Interviewer: How does a binder grip a site where exposed valine, proline and methionine lie among backbone polar groups and charged side chains? Our target is a ROK family protein from the Parcubacteria group, and our binder an 84-residue helical minibinder.

Target: MYIVTDIGGTNMRVACYSADALGEIKKVPTPKDPSGGIATFTAVARECAGGEKITAVAGCVAGAVSDEGVISDARNLRAWEGMNIVKELSEALGAPVQMRNDAALAGLGEFSAGAGRGAAALAYITVSTGVGGGLIVGGKIAEAGGIASIKVNGEDLEDLVSGTAVTRKFGIHPKDLESLEERNVLADTLAQGLRVVVEQWSPDTIVLGGSMIVGVNPIPIPRVQESLSKLLPNPPTIKMAELGDNGGLWGAIALLRQK

Starting binder: NSKLDYILDYFDTLVRNLKRYLEEIDDDDELEEDYEMLKRAARATLEEFLKMIGIKPGDDDYSDAIDHVDDLFAKLGEDVFGSR

Folding the sequences together gives this model.
Amino acid sequence: MYIVTDIGGTNMRVACYSADALGEIKKVPTPKDPSGGIATFTAVARECAGGEKITAVAGCVAGAVSDEGVISDARNLRAWEGMNIVKELSEALGAPVQMRNDAALAGLGEFSAGAGRGAAALAYITVSTGVGGGLIVGGKIAEAGGIASIKVNGEDLEDLVSGTAVTRKFGIHPKDLESLEERNVLADTLAQGLRVVVEQWSPDTIVLGGSMIVGVNPIPIPRVQESLSKLLPNPPTIKMAELGDNGGLWGAIALLRQK
Amino acid sequence: NSKLDYILDYFDTLVRNLKRYLEEIDDDDELEEDYEMLKRAARATLEEFLKMIGIKPGDDDYSDAIDHVDDLFAKLGEDVFGSR
């Protein structure tokens, strides 16, 4: 029995994966304290397994994860910074554990099971309350941090196109930004960021996800594509993420299947 | 027309993702409001992109694209309202 998880700042999602099928996804609040987080995850994982042996765990967390499993740069999980989540979960469950950054693992999910199928080098960018992403090459996460740090004219892309940026600029929830003209401005700005991604990492495919892309009154991908085509002679095709909130869980499945 | 195919594929994928969003709305009045707003926004966006790629009202491709997206939203409505 495999366990797959997506540990966000607000909620954690846990499911069993066996016989090529993803079981019921259990969604619980993420404890603020790390020891409570481990205890809650362990209890939910064992409930999912229903008394069967847990043989491996894979998942993601909202933060950077070192090769050894240490969490850093987790602004929505500050108290978890410095914890070796791989060590803690493997000791608690008696099983090997793989953990990655949430956006990077969602990108691996899209590569393996979603819009990124058939790509050789996939750039995945999520635009929601913030901006995150990862580069996937040959089925492996090749880059996780650099895409999140993209600048446009000296400003962070996140401060220009995220849901937080929209609320700051307009004083409304992003879903209430009905003006196509304003959403096209966001699309053009996003395309300027994607030009940097293409120049730096040479993806053959770009997948965009997150609530600003797949939600209500979204940044329109056809406008992003058209704008990027004016900036680059042969831009990658830009596709919409297909897996929604489950991208990280499918990325975790991809990690487990690589062994 | 490869640009038209890309735009229609975008709407195919958008509607699949919107189904997940709409299925999580418990309040029937909020669901209906969001569905109608999304449908209206999609039509406006489609018309803008048809204009951008040179497809005009009266062209067969224009009416076919409108029908394609209208059919997507009709099916979406059946799926999300029919399950209530």

Designer: It must cover nonpolar surface without stranding polar groups. The structures and effects I describe are a prediction model's expectations, and real binding may differ. Each variant is compared with the parent, the best design so far. Residues numbered above 84 are the target's.

Interviewer: What does R20Y do in helix 1?

Designer: R20 hydrogen-bonds to the target's E242 backbone. The mutation is predicted to leave binding about the same, so the parent stays. Tyrosine finds no lasting contact, suggesting that the bond is dispensable.

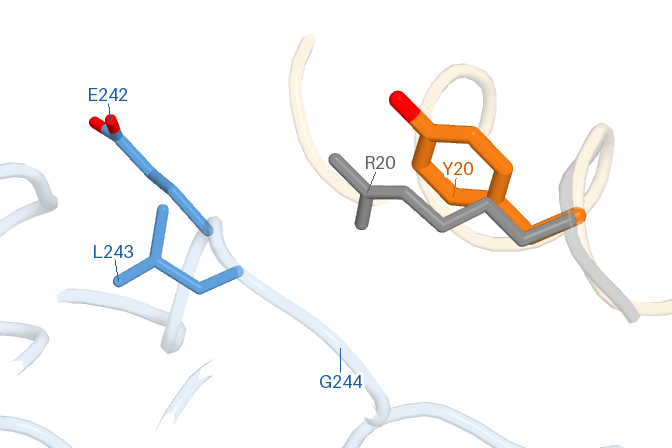
R20Y near target E242, with the old side chain gray, the new one orange and target residues blue. In every panel, a dashed line is a polar contact in that particular model; a bond that most other predictions lack is treated as absent in the text.

Interviewer: And S2P with L14Y, in the same helix?

Designer: S2 has no stable partner, while L14 rests against target M240. The pair is expected to enhance affinity and is carried forward. Y14 keeps M240, reaches P218 and hydrogen-bonds to the G215 backbone, while P2 stays off the target. Either mutation could be responsible.

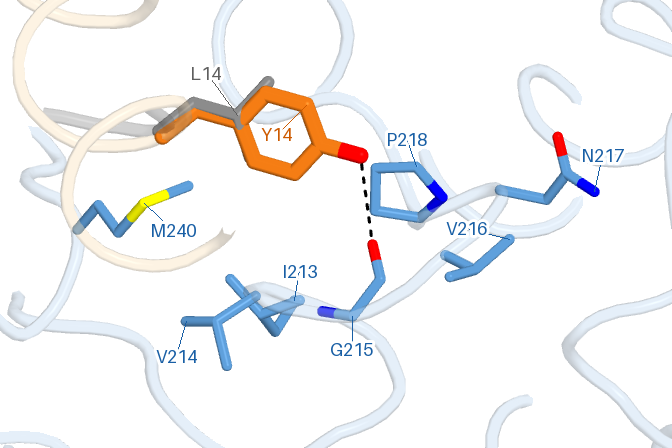
L14Y beside target G215, P218 and M240.

Interviewer: What about G77A?

Designer: This helix 3 glycine makes no persistent target contact. Predicted affinity hardly moves, and G77 stays. Alanine makes none either, probably being too far away.

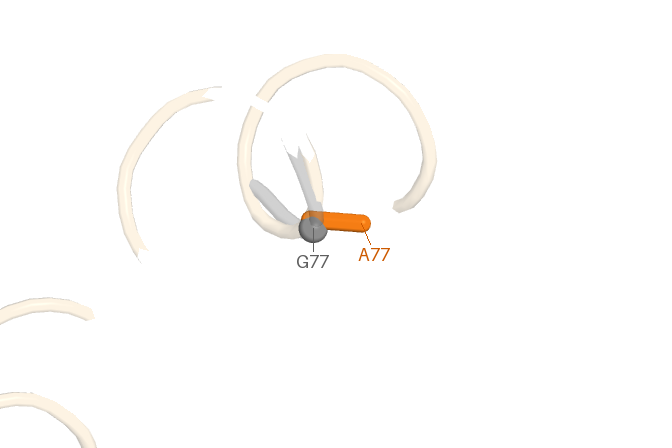
G77A, with no target residue close enough to draw.

Interviewer: How does M37T fare in helix 2?

Designer: M37 lies against target V216. Binding is predicted to hold steady, leaving the parent in place. Threonine gives up that contact, which apparently contributes little.

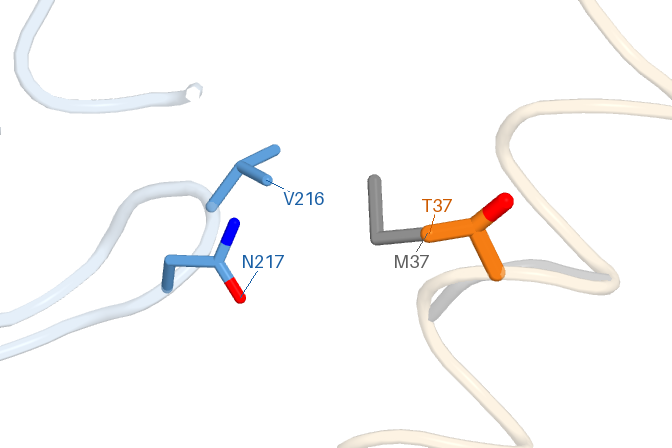
M37T near target V216 and N217.

Interviewer: And F49W?

Designer: F49, in helix 2, covers target P220 and P222. Tryptophan is predicted to impair binding severely and is dropped. It touches both prolines, but binder Y6 loses T237 and binder M52 loses P222. The larger ring may wedge the surfaces apart.

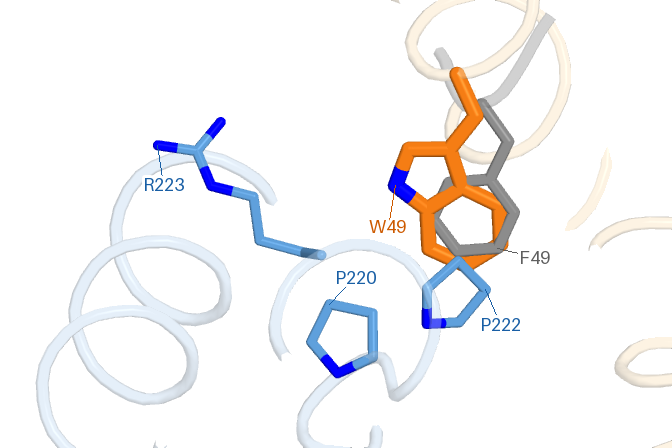
F49W beside target P220 and P222.

Interviewer: What happens with L18M and Y21W together?

Designer: In helix 1, L18 grazes target V214 and G215, and Y21 leans on V216. Expected affinity is similar, so neither is kept. M18 settles against G215 and W21 still meets V216, so the extra bulk seems to add little on this loop.

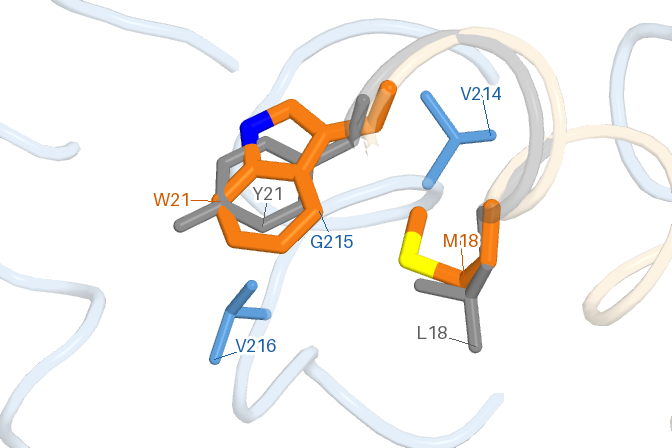
L18M and Y21W along target V214, G215 and V216.

Interviewer: What about E48Q?

Designer: E48, in helix 2, touches target L180. No appreciable change in binding is predicted, and glutamate stays. Glutamine retains L180 and hydrogen-bonds to N184, perhaps merely replacing a bond to water.

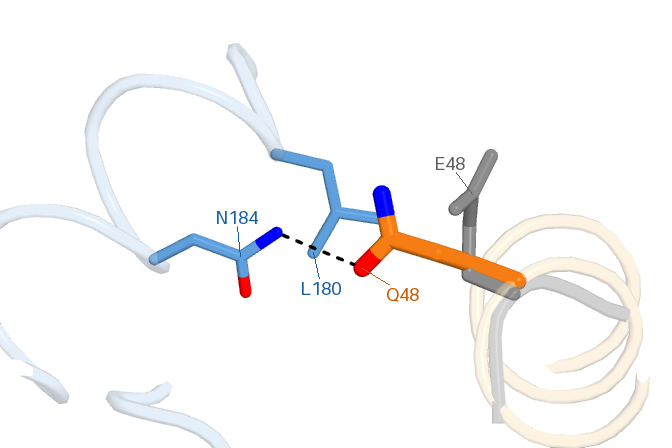
E48Q near target L180 and N184.

Interviewer: And F49S?

Designer: It removes the ring lying on target P220 and P222. This variant is predicted to boost binding and becomes the parent. Serine only brushes P222, and binder Y6 loses that proline, so the contacts don't explain the gain. Given the tryptophan result, I infer that less bulk lets the helices seat more comfortably.

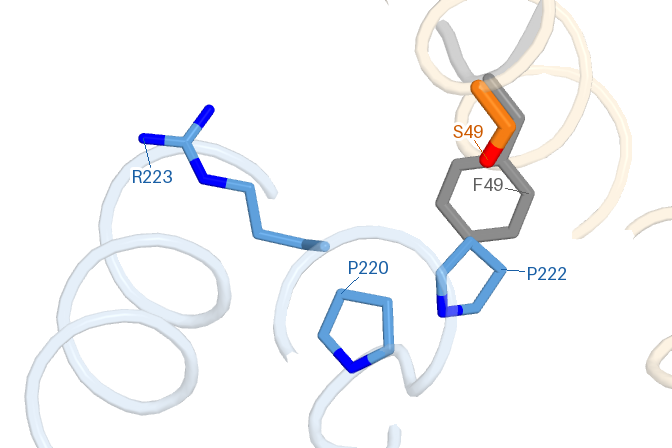
F49S beside target P220 and P222.

Interviewer: How about N17S with M37A?

Designer: N17, in helix 1, contacts target V214, while M37 now skims V216 and N217. Affinity is expected to stay level, and the parent stands. S17 only grazes V214 and M240, A37 has no lasting partner, and binder Y10 loses M240. Those contacts may individually matter little.

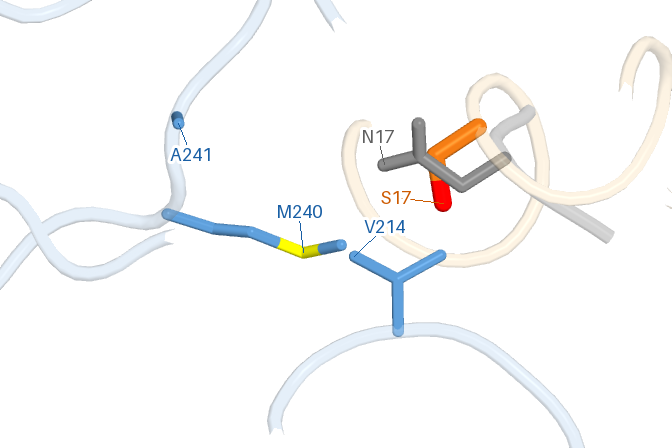
N17S near target V214, M240 and A241.

Interviewer: What do Y10F and E48H do together?

Designer: Y10, in helix 1, nestles against target I221, P222 and M240, and E48 touches L180. The pair is expected to reduce affinity sharply and is discarded. Those contacts persist, while H48 hydrogen-bonds to R223 and binder N17 to the A241 backbone, leaving the decline unexplained. Losing the hydroxyl or introducing histidine could be responsible, though E48Q suggested that losing the charge alone is tolerable.

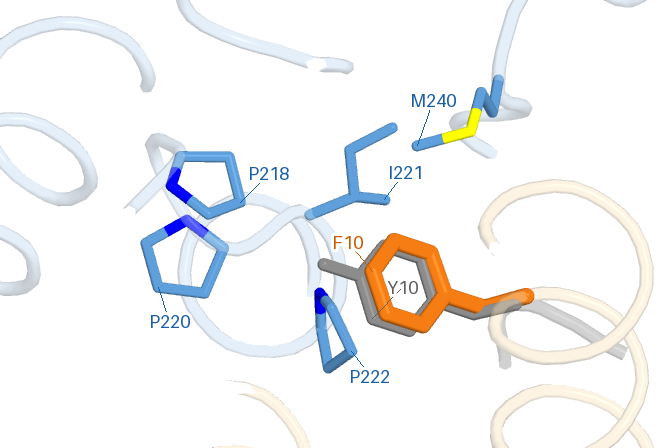
Y10F among target I221, P222 and M240.

Interviewer: And M37Y with A41L, both in helix 2?

Designer: Both original residues lightly touch target N217, and M37 also V216. Predicted binding is much the same, so neither mutation is adopted. Y37 meets E178, V216 and N217, hydrogen-bonding to the last, and L41 presses against N217. The cost of shielding polar groups from water may cancel the added contact.

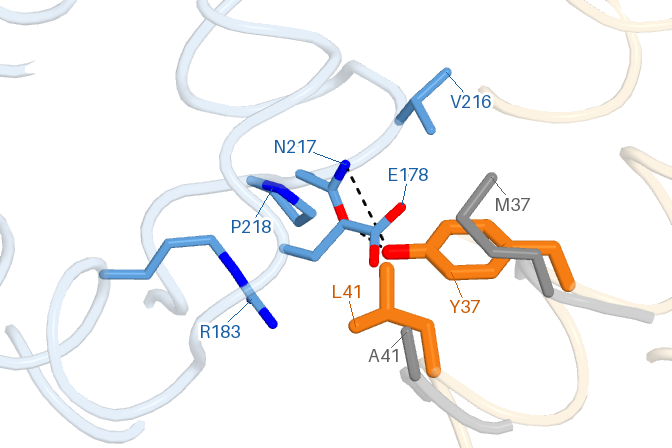
M37Y and A41L near target E178, V216 and N217.

Interviewer: What about T13Y?

Designer: T13, in helix 1, sits against target M240. The mutation is expected to leave affinity essentially unchanged, and threonine stays. Tyrosine contacts E242 instead, plausibly an even trade.

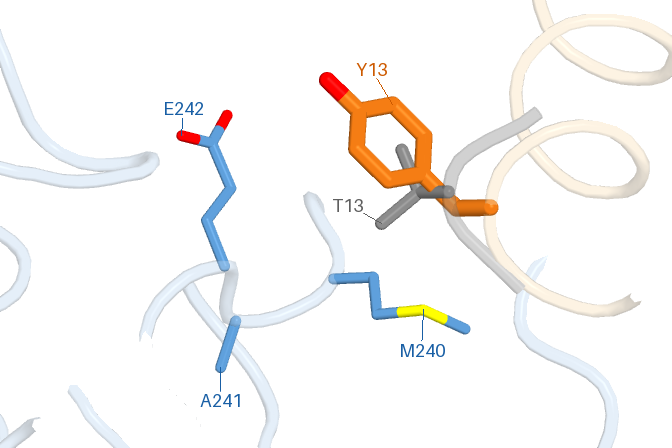
T13Y beside target M240 and E242.

Interviewer: What happens with the reversion Y14L?

Designer: Y14 touches target P218 and M240 and bonds to the G215 backbone. Restoring leucine is predicted to improve binding, giving a new parent. L14 keeps only M240, but binder N17 bonds to the A241 backbone and L18 closes onto V214 and G215. Leucine may let helix 1 sit closer. The earlier paired gain could have come from S2P, or the preference here may have shifted with F49S.

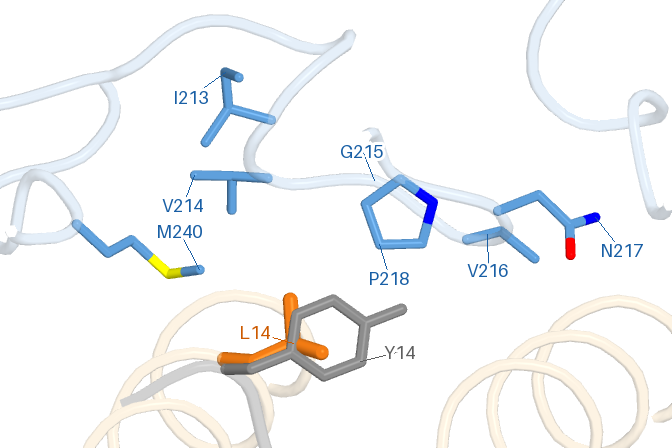
Y14L beside target G215, P218 and M240.

Interviewer: And T45L?

Designer: T45, in helix 2, rests on target P220. Leucine is predicted to diminish binding and is not kept. It still meets P220, and binder Y6 gains contact with I238, but L18 leaves V214 and G215, and binder E30 loses its salt bridge to K175. A bulkier side chain probably shifts the binder.

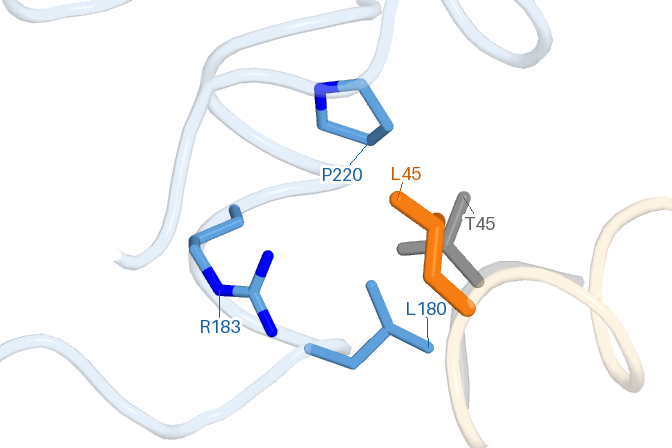
T45L near target L180, R183 and P220.

Interviewer: How does T45D compare?

Designer: It replaces the same threonine on P220. Expected affinity is about the parent's, so T45 remains. Aspartate keeps P220 and forms a salt bridge with R183, while binder E48 loses L180 and N184, possibly offsetting it.

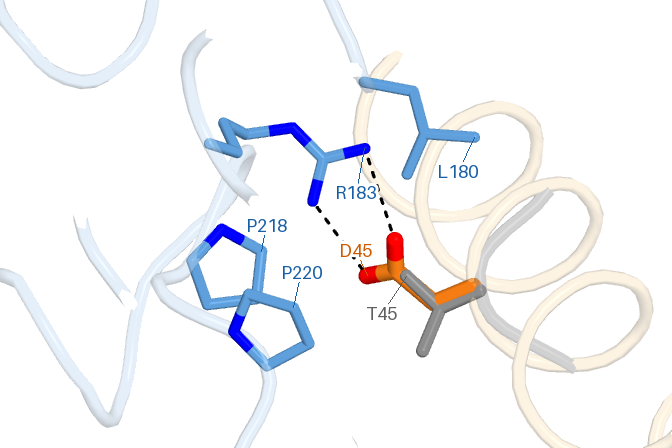
T45D near target R183 and P220.

Interviewer: What about L18I with E48Y?

Designer: L18 contacts target V214 and G215. E48 now touches L180, hydrogen-bonds to N184 and pairs with R223's charge. Little change in binding is predicted, and the parent stays. I18 preserves leucine's contacts, while Y48 lies against L180 and R223, hydrogen-bonding to the latter. Binder D34 gains contact with K175 and M52 loses R223, so the exchanges may balance.

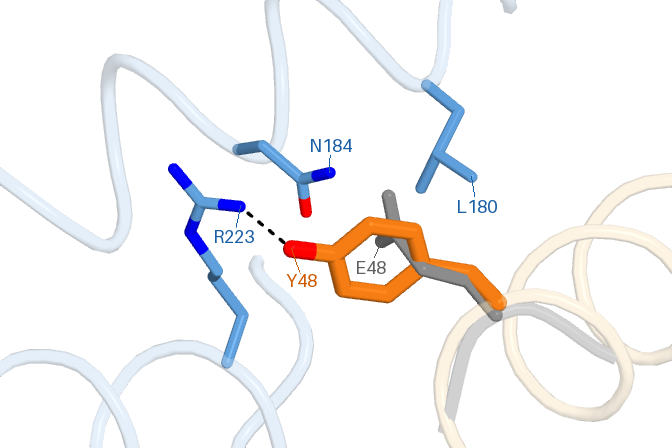
E48Y beside target L180, N184 and R223.

Interviewer: Which design comes out best overall?

Designer: The one carrying S2P and F49S, with L14 restored. It is expected to enhance affinity greatly over the start, and its interface is modelled with confidence.

Final binder: NPKLDYILDYFDTLVRNLKRYLEEIDDDDELEEDYEMLKRAARATLEESLKMIGIKPGDDDYSDAIDHVDDLFAKLGEDVFGSR

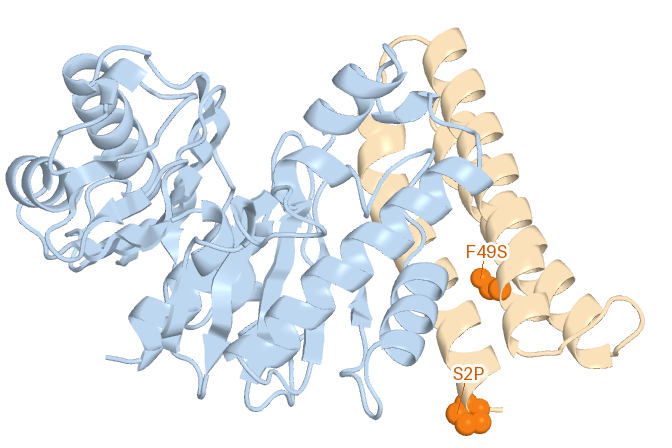
The final complex, with the target pale blue, the binder pale orange and side chains differing from the start as orange spheres.

Interviewer: So what does this target want from a binder?

Designer: The predictions favor two closely seated helices. On helix 1, binder Y10, T13 and L14 gather around target M240, while L18 and Y21 offer nonpolar surface to the loop from V214 to V216. Y6, N17 and R20 supply hydrogen bonds to the target backbone, although R20 appears replaceable.

On helix 2, L38 covers V216, and complementary charges line the interface: binder E30 and D34 with K175, R40 with E178, and E48 with R223. Facing the target's prolines, the predictions favor small polar side chains, serine at 49 and threonine or aspartate at 45. They argue against tryptophan at 49, leucine at 45, and Y10F combined with E48H. Extra contacts alone often bring no predicted gain, so judge each side chain by how the rest of the interface settles around it.